User: My target is a Panacea domain-containing protein from Limosilactobacillus mucosae: MDPYFRDVRQVMDYHDFLKELQDDIEFDAIDVASYLLRRYFFPSFVLQKTLYFVYAELLNEYGRPIFKAEFEAYDRGPVERLVYRDNKYTDKLADNYDFMSKVAALDDAQHIIDVINETAQKYGQYYQQHDAWNHEADNLTHRPGPPWSITHAKGQNTLLGDDDILKYHALERL

My starting nanobody is: QVQLVESGGGLVQPGRSLRLSCAASGYSVSIRRAAWYRQAPGKQRELVASIITLGITLYADSVKGRFTISRDNGKNTVYLQMNSLKPEDTAVYYCNVGSTRYWGQGTQVTVSS

Folding the sequences together gives this model.
Amino acid sequence: MDPYFRDVRQVMDYHDFLKELQDDIEFDAIDVASYLLRRYFFPSFVLQKTLYFVYAELLNEYGRPIFKAEFEAYDRGPVERLVYRDNKYTDKLADNYDFMSKVAALDDAQHIIDVINETAQKYGQYYQQHDAWNHEADNLTHRPGPPWSITHAKGQNTLLGDDDILKYHALERL
Amino acid sequence: QVQLVESGGGLVQPGRSLRLSCAASGYSVSIRRAAWYRQAPGKQRELVASIITLGITLYADSVKGRFTISRDNGKNTVYLQMNSLKPEDTAVYYCNVGSTRYWGQGTQVTVSS
């Protein structure tokens, strides 16, 4: 056997890896959204937009999901349905305190926390200062080409795919 | 301060090989996404290859089987081995980390008779 052989282990295909990872992620959108709500007090629309940008920034930073989330292309932008459900019951979403214990269990935890807070400050501030609900020109996700625009054209409430977010998220950045 | 220093570009004949290197400082390339992009004159910048945790890689269809992205975490360096080069591979090649935040200056690859 070659003593300098680094690893013969067959490397899993990228898309097969993403499929298997999806079932194993304990850190989820509820954990992140509850943290954002408690720390920044975002109204529901700003919370969903900020959560989406946090997800997309982490996805691009690592090339794979850091937390489990499913965003649907609603008319006004990406919406995570479980967060939407729990945000109707404001006490339920705010009463989740799992963020710190779950993120601390991840590799690179401090950098993940830094990206979350930097993204939330940038896009939370933007969406609190611009009426994107009523003015589509101010809605970053509705630009030509971003993941929401591509997905929404296929039908209302279609799921945004991670491949599209990896490929097109740069087009919606500030 | 994050710095990416690319090297290894040049002028080569079709069918030859080049190895690009991207030495990073101020940003760890371990377990985070690192990528090579390229841009030919008059064209949009396009992804060539990326590498993430566990050595998992993704390639543009046009380079699959010819190009290999790799990483040496001890040197904080990302590589692109480019084999069987074609004239259509002619471009400036850019190293990228930190989503789209950090880019190298670019290294020219020219494949010409």
């Amino acid at each position: 056997m070659d003593p300098y052989f680094r690893d013969v282990r067959q490397v899993m295909d990228y898309h097969d890896f993403l499929k298997e990872l999806q079932d194993d992620i304990e850190f989820d959108a509820i954990d992140v959204a509850s943290y954002l709500l408690r720390r920044y007090f975002f109204p529901s629309f700003v919370l969903q937009k900020t959560l989406y940008f946090v997800y997309a920034e982490l996805l691009n930073e690592y090339g794979r999901p850091i937390f489990k989330a499913e965003f649907e292309a609603y008319d006004r932008g990406p919406v995570e349905r479980l967060v939407y459900r729990d945000n109707k019951y404001t006490d339920k979403l705010a009463d989740n305190y799992d963020f710190m214990s779950k993120v601390a269990a991840l590799d690179d935890a401090q950098h993940i926390i830094d990206v979350i807070n930097e993204t939330a400050q940038k896009y939370g501030q933007y969406y609190q200062q611009h009426d994107a609900w009523n003015h589509e020109a101010d809605n970053l996700t509705h630009r030509p080409g971003p993941p929401w625009s591509i997905t929404h054209a296929k039908g209302q409430n279609t799921l945004l795919g991670d491949d599209d977010i990896l490929k097109y998220h740069a087009l919606e950045r500030l | 301060q994050v710095q990416l220093v690319e090297s290894g570009g040049g002028l080569v004949q079709p069918g030859r090989s080049l190895r690009l290197s991207c030495a990073a400082s101020g940003y760890s390339v371990s377990i985070r996404r690192a990528a090579w992009y390229r841009q030919a004159p008059g064209k949009q910048r396009e992804l060539v290859a990326s590498i993430i945790t566990l050595g998992i890689t993704l390639y543009a269809d046009s380079v699959k089987g010819r190009f290999t992205i790799s990483r040496d975490n001890g040197k904080n360096t990302v590589y692109l081995q480019m084999n069987s080069l074609k004239p259509e591979d002619t471009a400036v090649y850019y190293c990228n980390v930190g989503s789209t935040r950090y880019w190298g200056q670019g290294t020219q690859v020219t494949v010409s008779s």

Where does it sit?

Model: On a largely helical surface. Binder I52, I56 and L58 in CDR2 cover a patch around target Y14 and F17. In CDR1, binder R32 pairs with target D108, while binder Y27, R33 and CDR3's R101 converge on target E61. Numbering is sequential along each chain, not an antibody scheme. All structures, and every gain or loss in binding, are computed rather than measured.

User: How does T57L with T100D look for binding?

Model: Poor; predicted binding deteriorates sharply from the start. Binder T57 only grazes target Y14, while binder T100 hydrogen-bonds to target R173. The mutant has no reliable pose, so neither edit can be singled out.

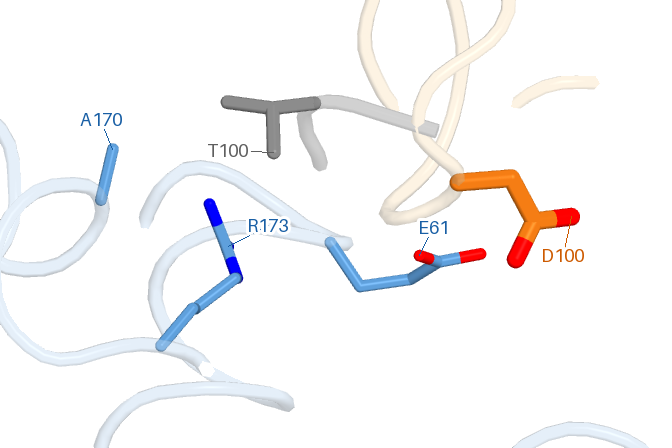
T100D overlaid on the earlier pose near target E61, A170 and R173, with the old side chain gray, the new orange and target residues blue. Only one of the repeated predictions is pictured each time, with dashes for its possible hydrogen bonds; the description keeps to bonds found in a majority of the models.

User: Is the effect of R33M on affinity positive, negative, or null?

Model: Strongly negative, as predicted. Methionine keeps arginine's backbone hydrogen bond to target E61 and its packing on Y62 and G63, adding N60 and L166. But the nanobody shifts and binder I52 leaves target F17, which may outweigh the new packing.

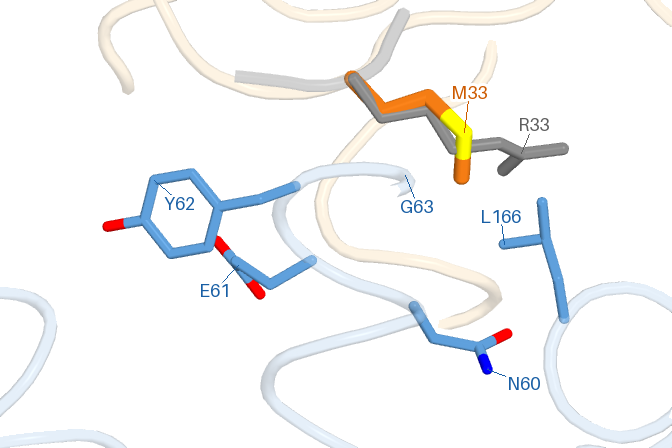
R33M beside target N60, E61, Y62, G63 and L166.

User: Is I31L with R33H an improvement over the best design so far?

Model: No, it's a large predicted step backward. Binder L31 keeps target D107 but loses D108. Histidine retains arginine's contacts and adds target Y4, and binder R32 gains a hydrogen bond to target H111. Again the pose moves and binder I52 loses target F17, suggesting that R33 helps orient the nanobody, though I31L may contribute.

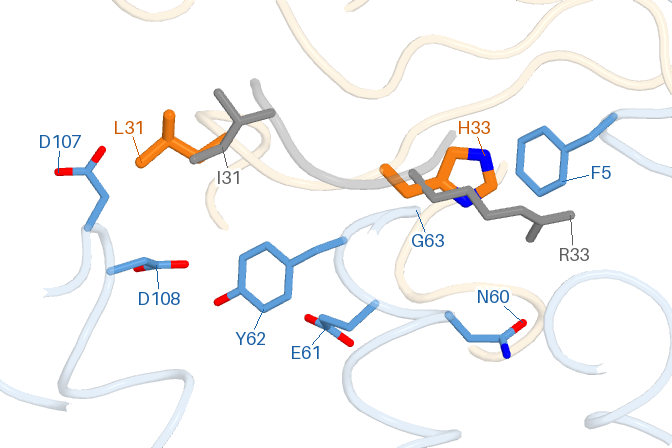
R33H and I31L near target E61, Y62, G63, D107 and D108.

User: How do L54Y and L58F look together?

Model: Poor; modelled binding falls steeply. Beforehand, binder L54 brushes target F17 and binder L58 rests on target Y14. The larger rings may not fit, but no dependable pose emerges to show this.

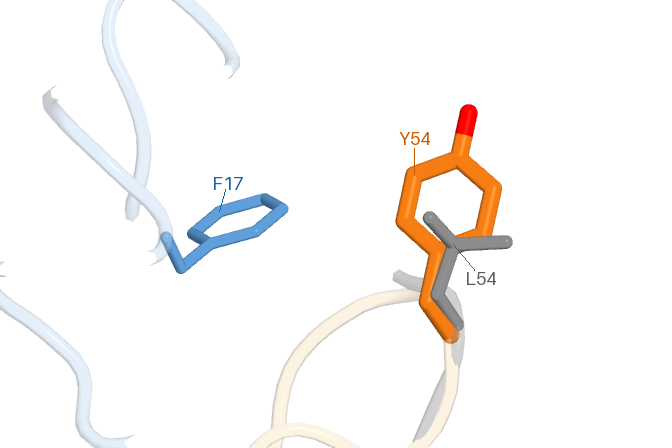
L54Y beside target F17.

User: Is the effect of T53V with G55D positive, negative, or null?

Model: Positive: predicted affinity improves, and both edits carry forward. Binder T53 scarcely reaches target F17 and R64, whereas valine packs against both, although binder I52 gives up R64. Binder G55 skims target V11, and aspartate finds no stable partner. Swapping threonine's hydroxyl for a methyl plausibly suits the aromatic patch, but neither edit is tested alone.

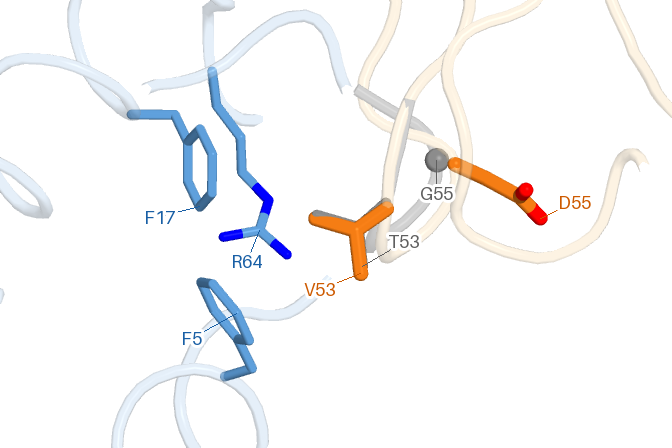
T53V and G55D with target F5, F17 and R64.

User: Is G98T an improvement over that design?

Model: No, it's a major step backward in the predictions. Binder G98 lightly touches target E61, and the mutant cannot be placed confidently. CDR3 may need glycine's small size or backbone freedom here.

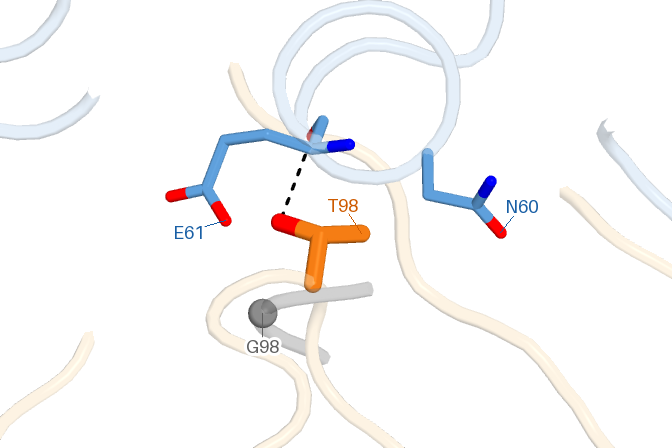
G98T near target N60 and E61.

User: How does S99L look for binding?

Model: Poor; computed binding deteriorates greatly. Serine packs on target N60 and hydrogen-bonds to R173. Leucine lies against N60, A170 and R173, but its side chain cannot hydrogen-bond. Binder R101 also comes near the similarly charged target R173, and target R64 passes from binder V53 to I52. The lost bond and added repulsion may explain the drop.

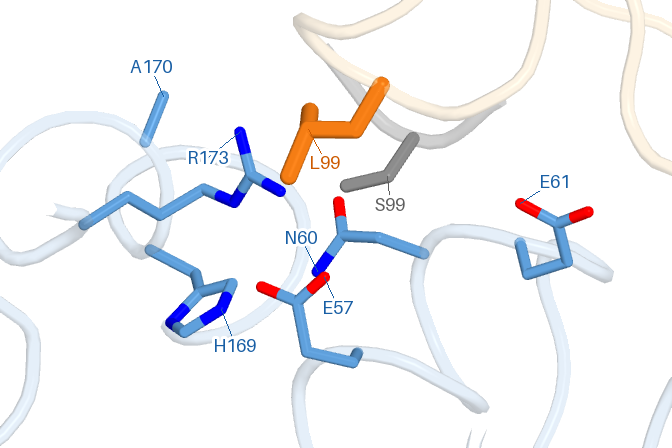
S99L among target E57, N60, A170 and R173.

User: What is the effect of I56N with L58F on affinity?

Model: Negative, by a wide predicted margin. Binder I56 covers target Y14 and F17, with binder L58 also on Y14. Polar asparagine probably suits those rings poorly, but the mutant's pose is uncertain and either edit could be responsible.

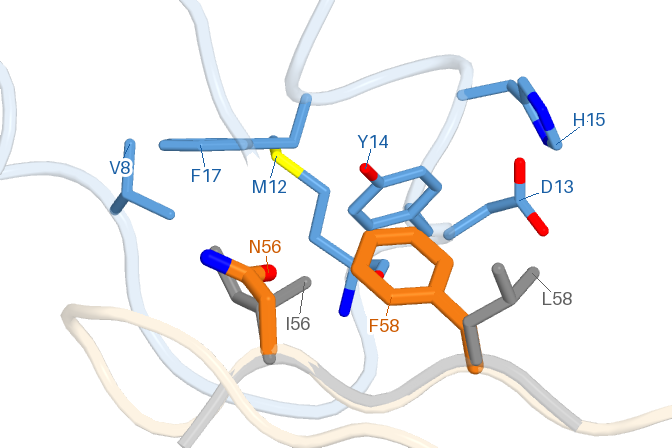
I56N and L58F overlaid on the earlier pose near target M12, Y14 and F17.

User: Is the I31E mutant an improvement over the best design so far?

Model: Yes, a predicted improvement, and it joins T53V and G55D. Isoleucine lies against the acidic target D107 and D108; glutamate leaves them and just grazes Y62. Binder R33 gains packing on target N60 and hydrogen bonds to N60 and the L166 backbone. Meanwhile binder V53 loses target R64, and binder S99 and T100 lose their hydrogen bonds to target R173. The benefit seems indirect, perhaps from better seating of R33.

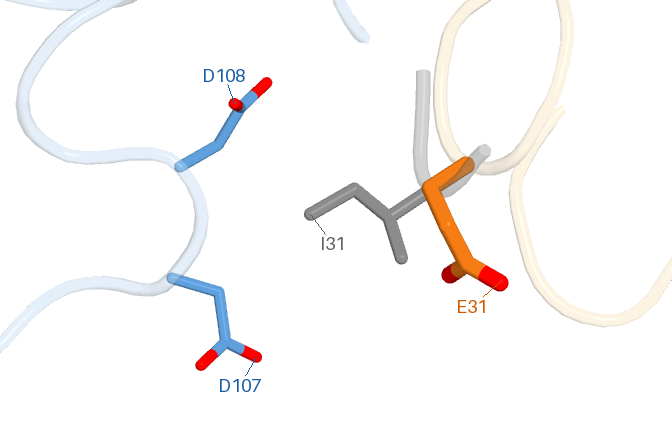
I31E with target D107 and D108.

User: How does S99L look on this background?

Model: Poor again; expected binding drops sharply. Binder S99 now packs on target E57 and N60 and hydrogen-bonds to E57's side chain and backbone. Leucine yields no trustworthy pose. Both backgrounds suggest that the hydroxyl matters, even though its partner changes.

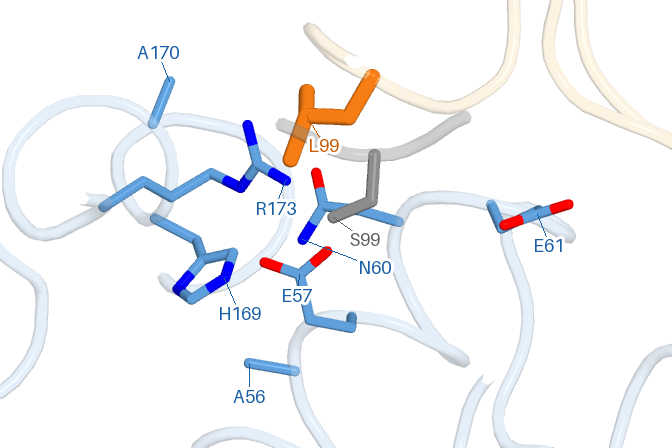
S99L near target A56, E57, N60 and R173.

User: Is G98W with R101K positive, negative, or null?

Model: Strongly negative in the model. Binder G98 sits at the edge of target E57 and E61, while binder R101 forms salt bridges with target E61 and E118. Tryptophan may crowd the loop, and lysine may not span both acids, but the mutant has no clear placement and the causes remain entangled.

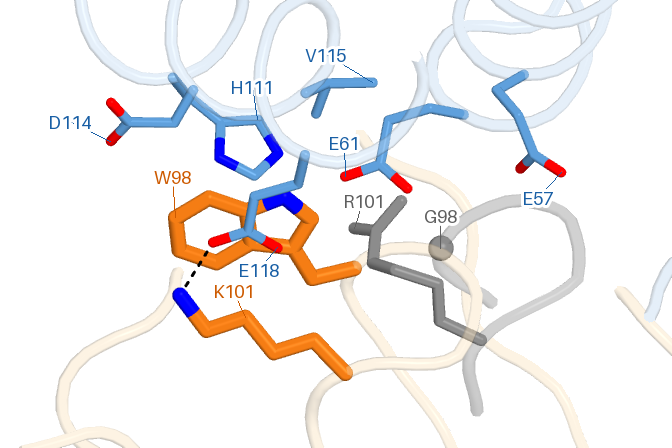
G98W and R101K with target E57, E61 and E118.

User: Does T100S improve on the best design so far?

Model: No, it's predicted to be far worse. Threonine hydrogen-bonds to target E57 and packs against E57 and R173; serine merely brushes A170 and R173. Binder R33 also loses its recently gained contacts with target N60 and L166. Serine keeps the hydroxyl, so threonine's methyl probably helps hold this arrangement.

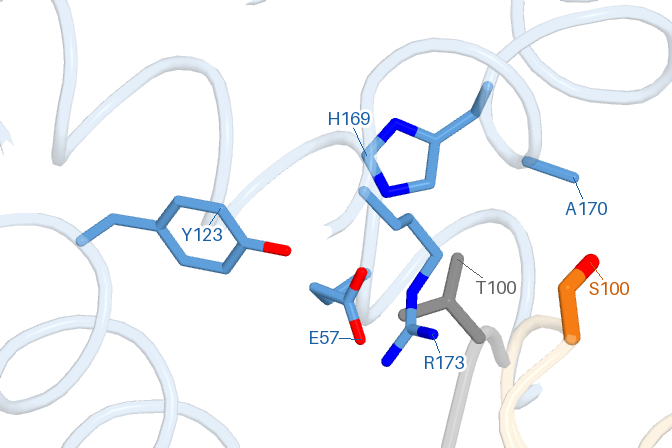
T100S beside target E57, A170 and R173.

User: How does I56T with L58D look?

Model: Poor; predicted binding weakens greatly. Binder T56 keeps target Y14 but loses F17, and binder D58 leaves Y14 for a glancing contact with target K167. Although binder V53 picks up Y14, binder R32, R33 and I52 lose their packing on target H111, Y62 and F17, respectively. Removing hydrophobic cover here appears to loosen the wider interface.

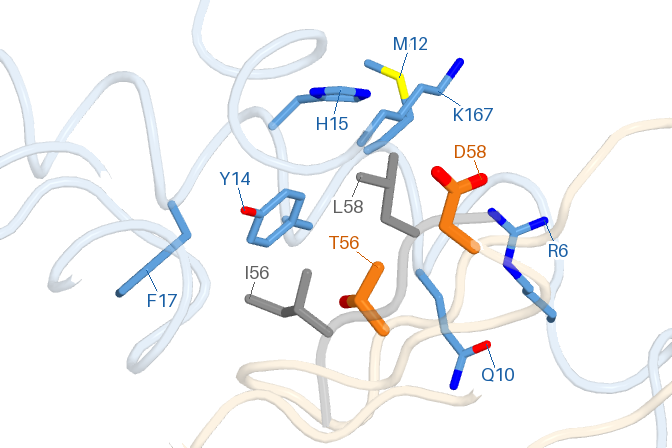
I56T and L58D near target Y14, F17 and K167.

User: Is L58R alone positive, negative, or null for affinity?

Model: Negative, with a large computed loss. Leucine packs on target Y14, while the arginine mutant has no convincing pose. This single edit suggests that a medium-sized aliphatic side chain fits best, consistent with the mutants containing phenylalanine or aspartate here.

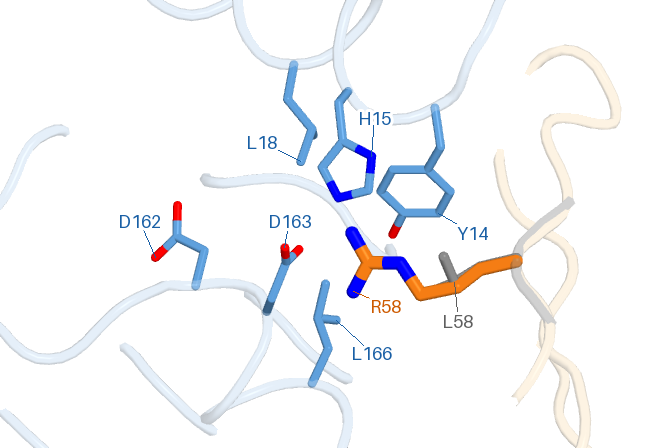
L58R overlaid on the earlier pose near target Y14, D162, D163 and L166.

User: Is A34N an improvement?

Model: No, it's a big predicted step backward. Binder A34 has no persistent target contact, and the mutant cannot be positioned reliably, so contacts don't explain this. Asparagine might disturb the nanobody's own packing.

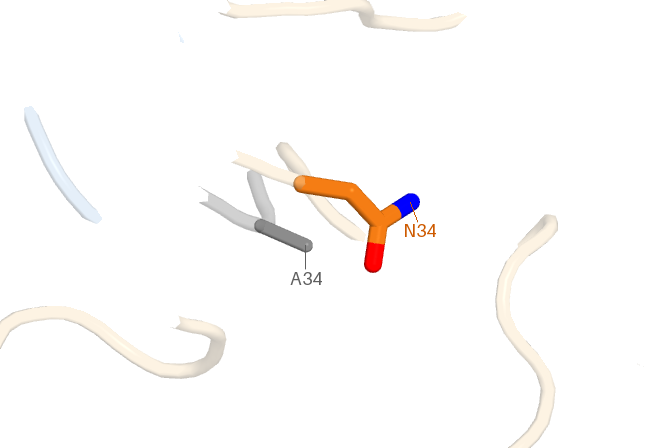
A34N, with no target residue close enough to draw.

User: Which design is best overall?

Model: The one carrying I31E, T53V and G55D, predicted to bind far better than the start, with a confidently modelled interface: QVQLVESGGGLVQPGRSLRLSCAASGYSVSERRAAWYRQAPGKQRELVASIIVLDITLYADSVKGRFTISRDNGKNTVYLQMNSLKPEDTAVYYCNVGSTRYWGQGTQVTVSS

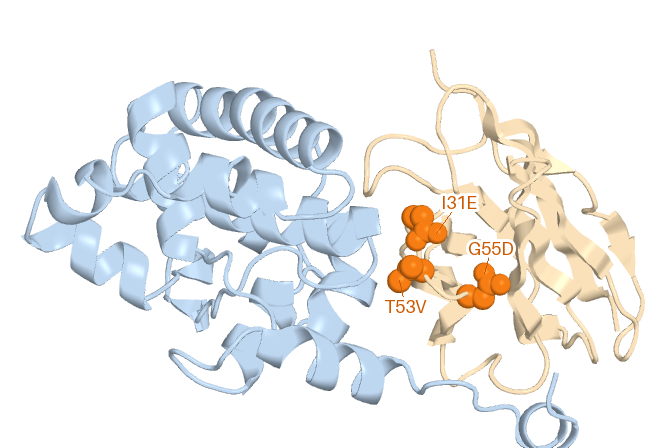
The whole complex, with the target pale blue, the binder pale orange and the I31E, T53V and G55D side chains as orange spheres.

User: What does this target want from a binder?

Model: The predictions favor aliphatic side chains over target Y14 and F17, supplied by binder I52, V53, I56 and L58, though V53's benefit is not separated from D55's. They favor arginine at binder 32 and 101 to pair with target D108, E61 and E118, and at binder 33 to hydrogen-bond around target N60. Binder Y27 hydrogen-bonds to target E61, the small hydroxyl-bearing S99 and T100 suit target E57, and glutamate is preferred to isoleucine at binder 31. Framework Y37, Q44, L47 and W103 add packing along target K167, A170, L171 and R173.

They argue against polar replacements across binder 56 and 58, enlarging G98 or A34, and replacing R33, S99 or T100. Extra local packing is a poor predicted trade when it costs a CDR3 hydrogen bond or pulls binder I52 off target F17.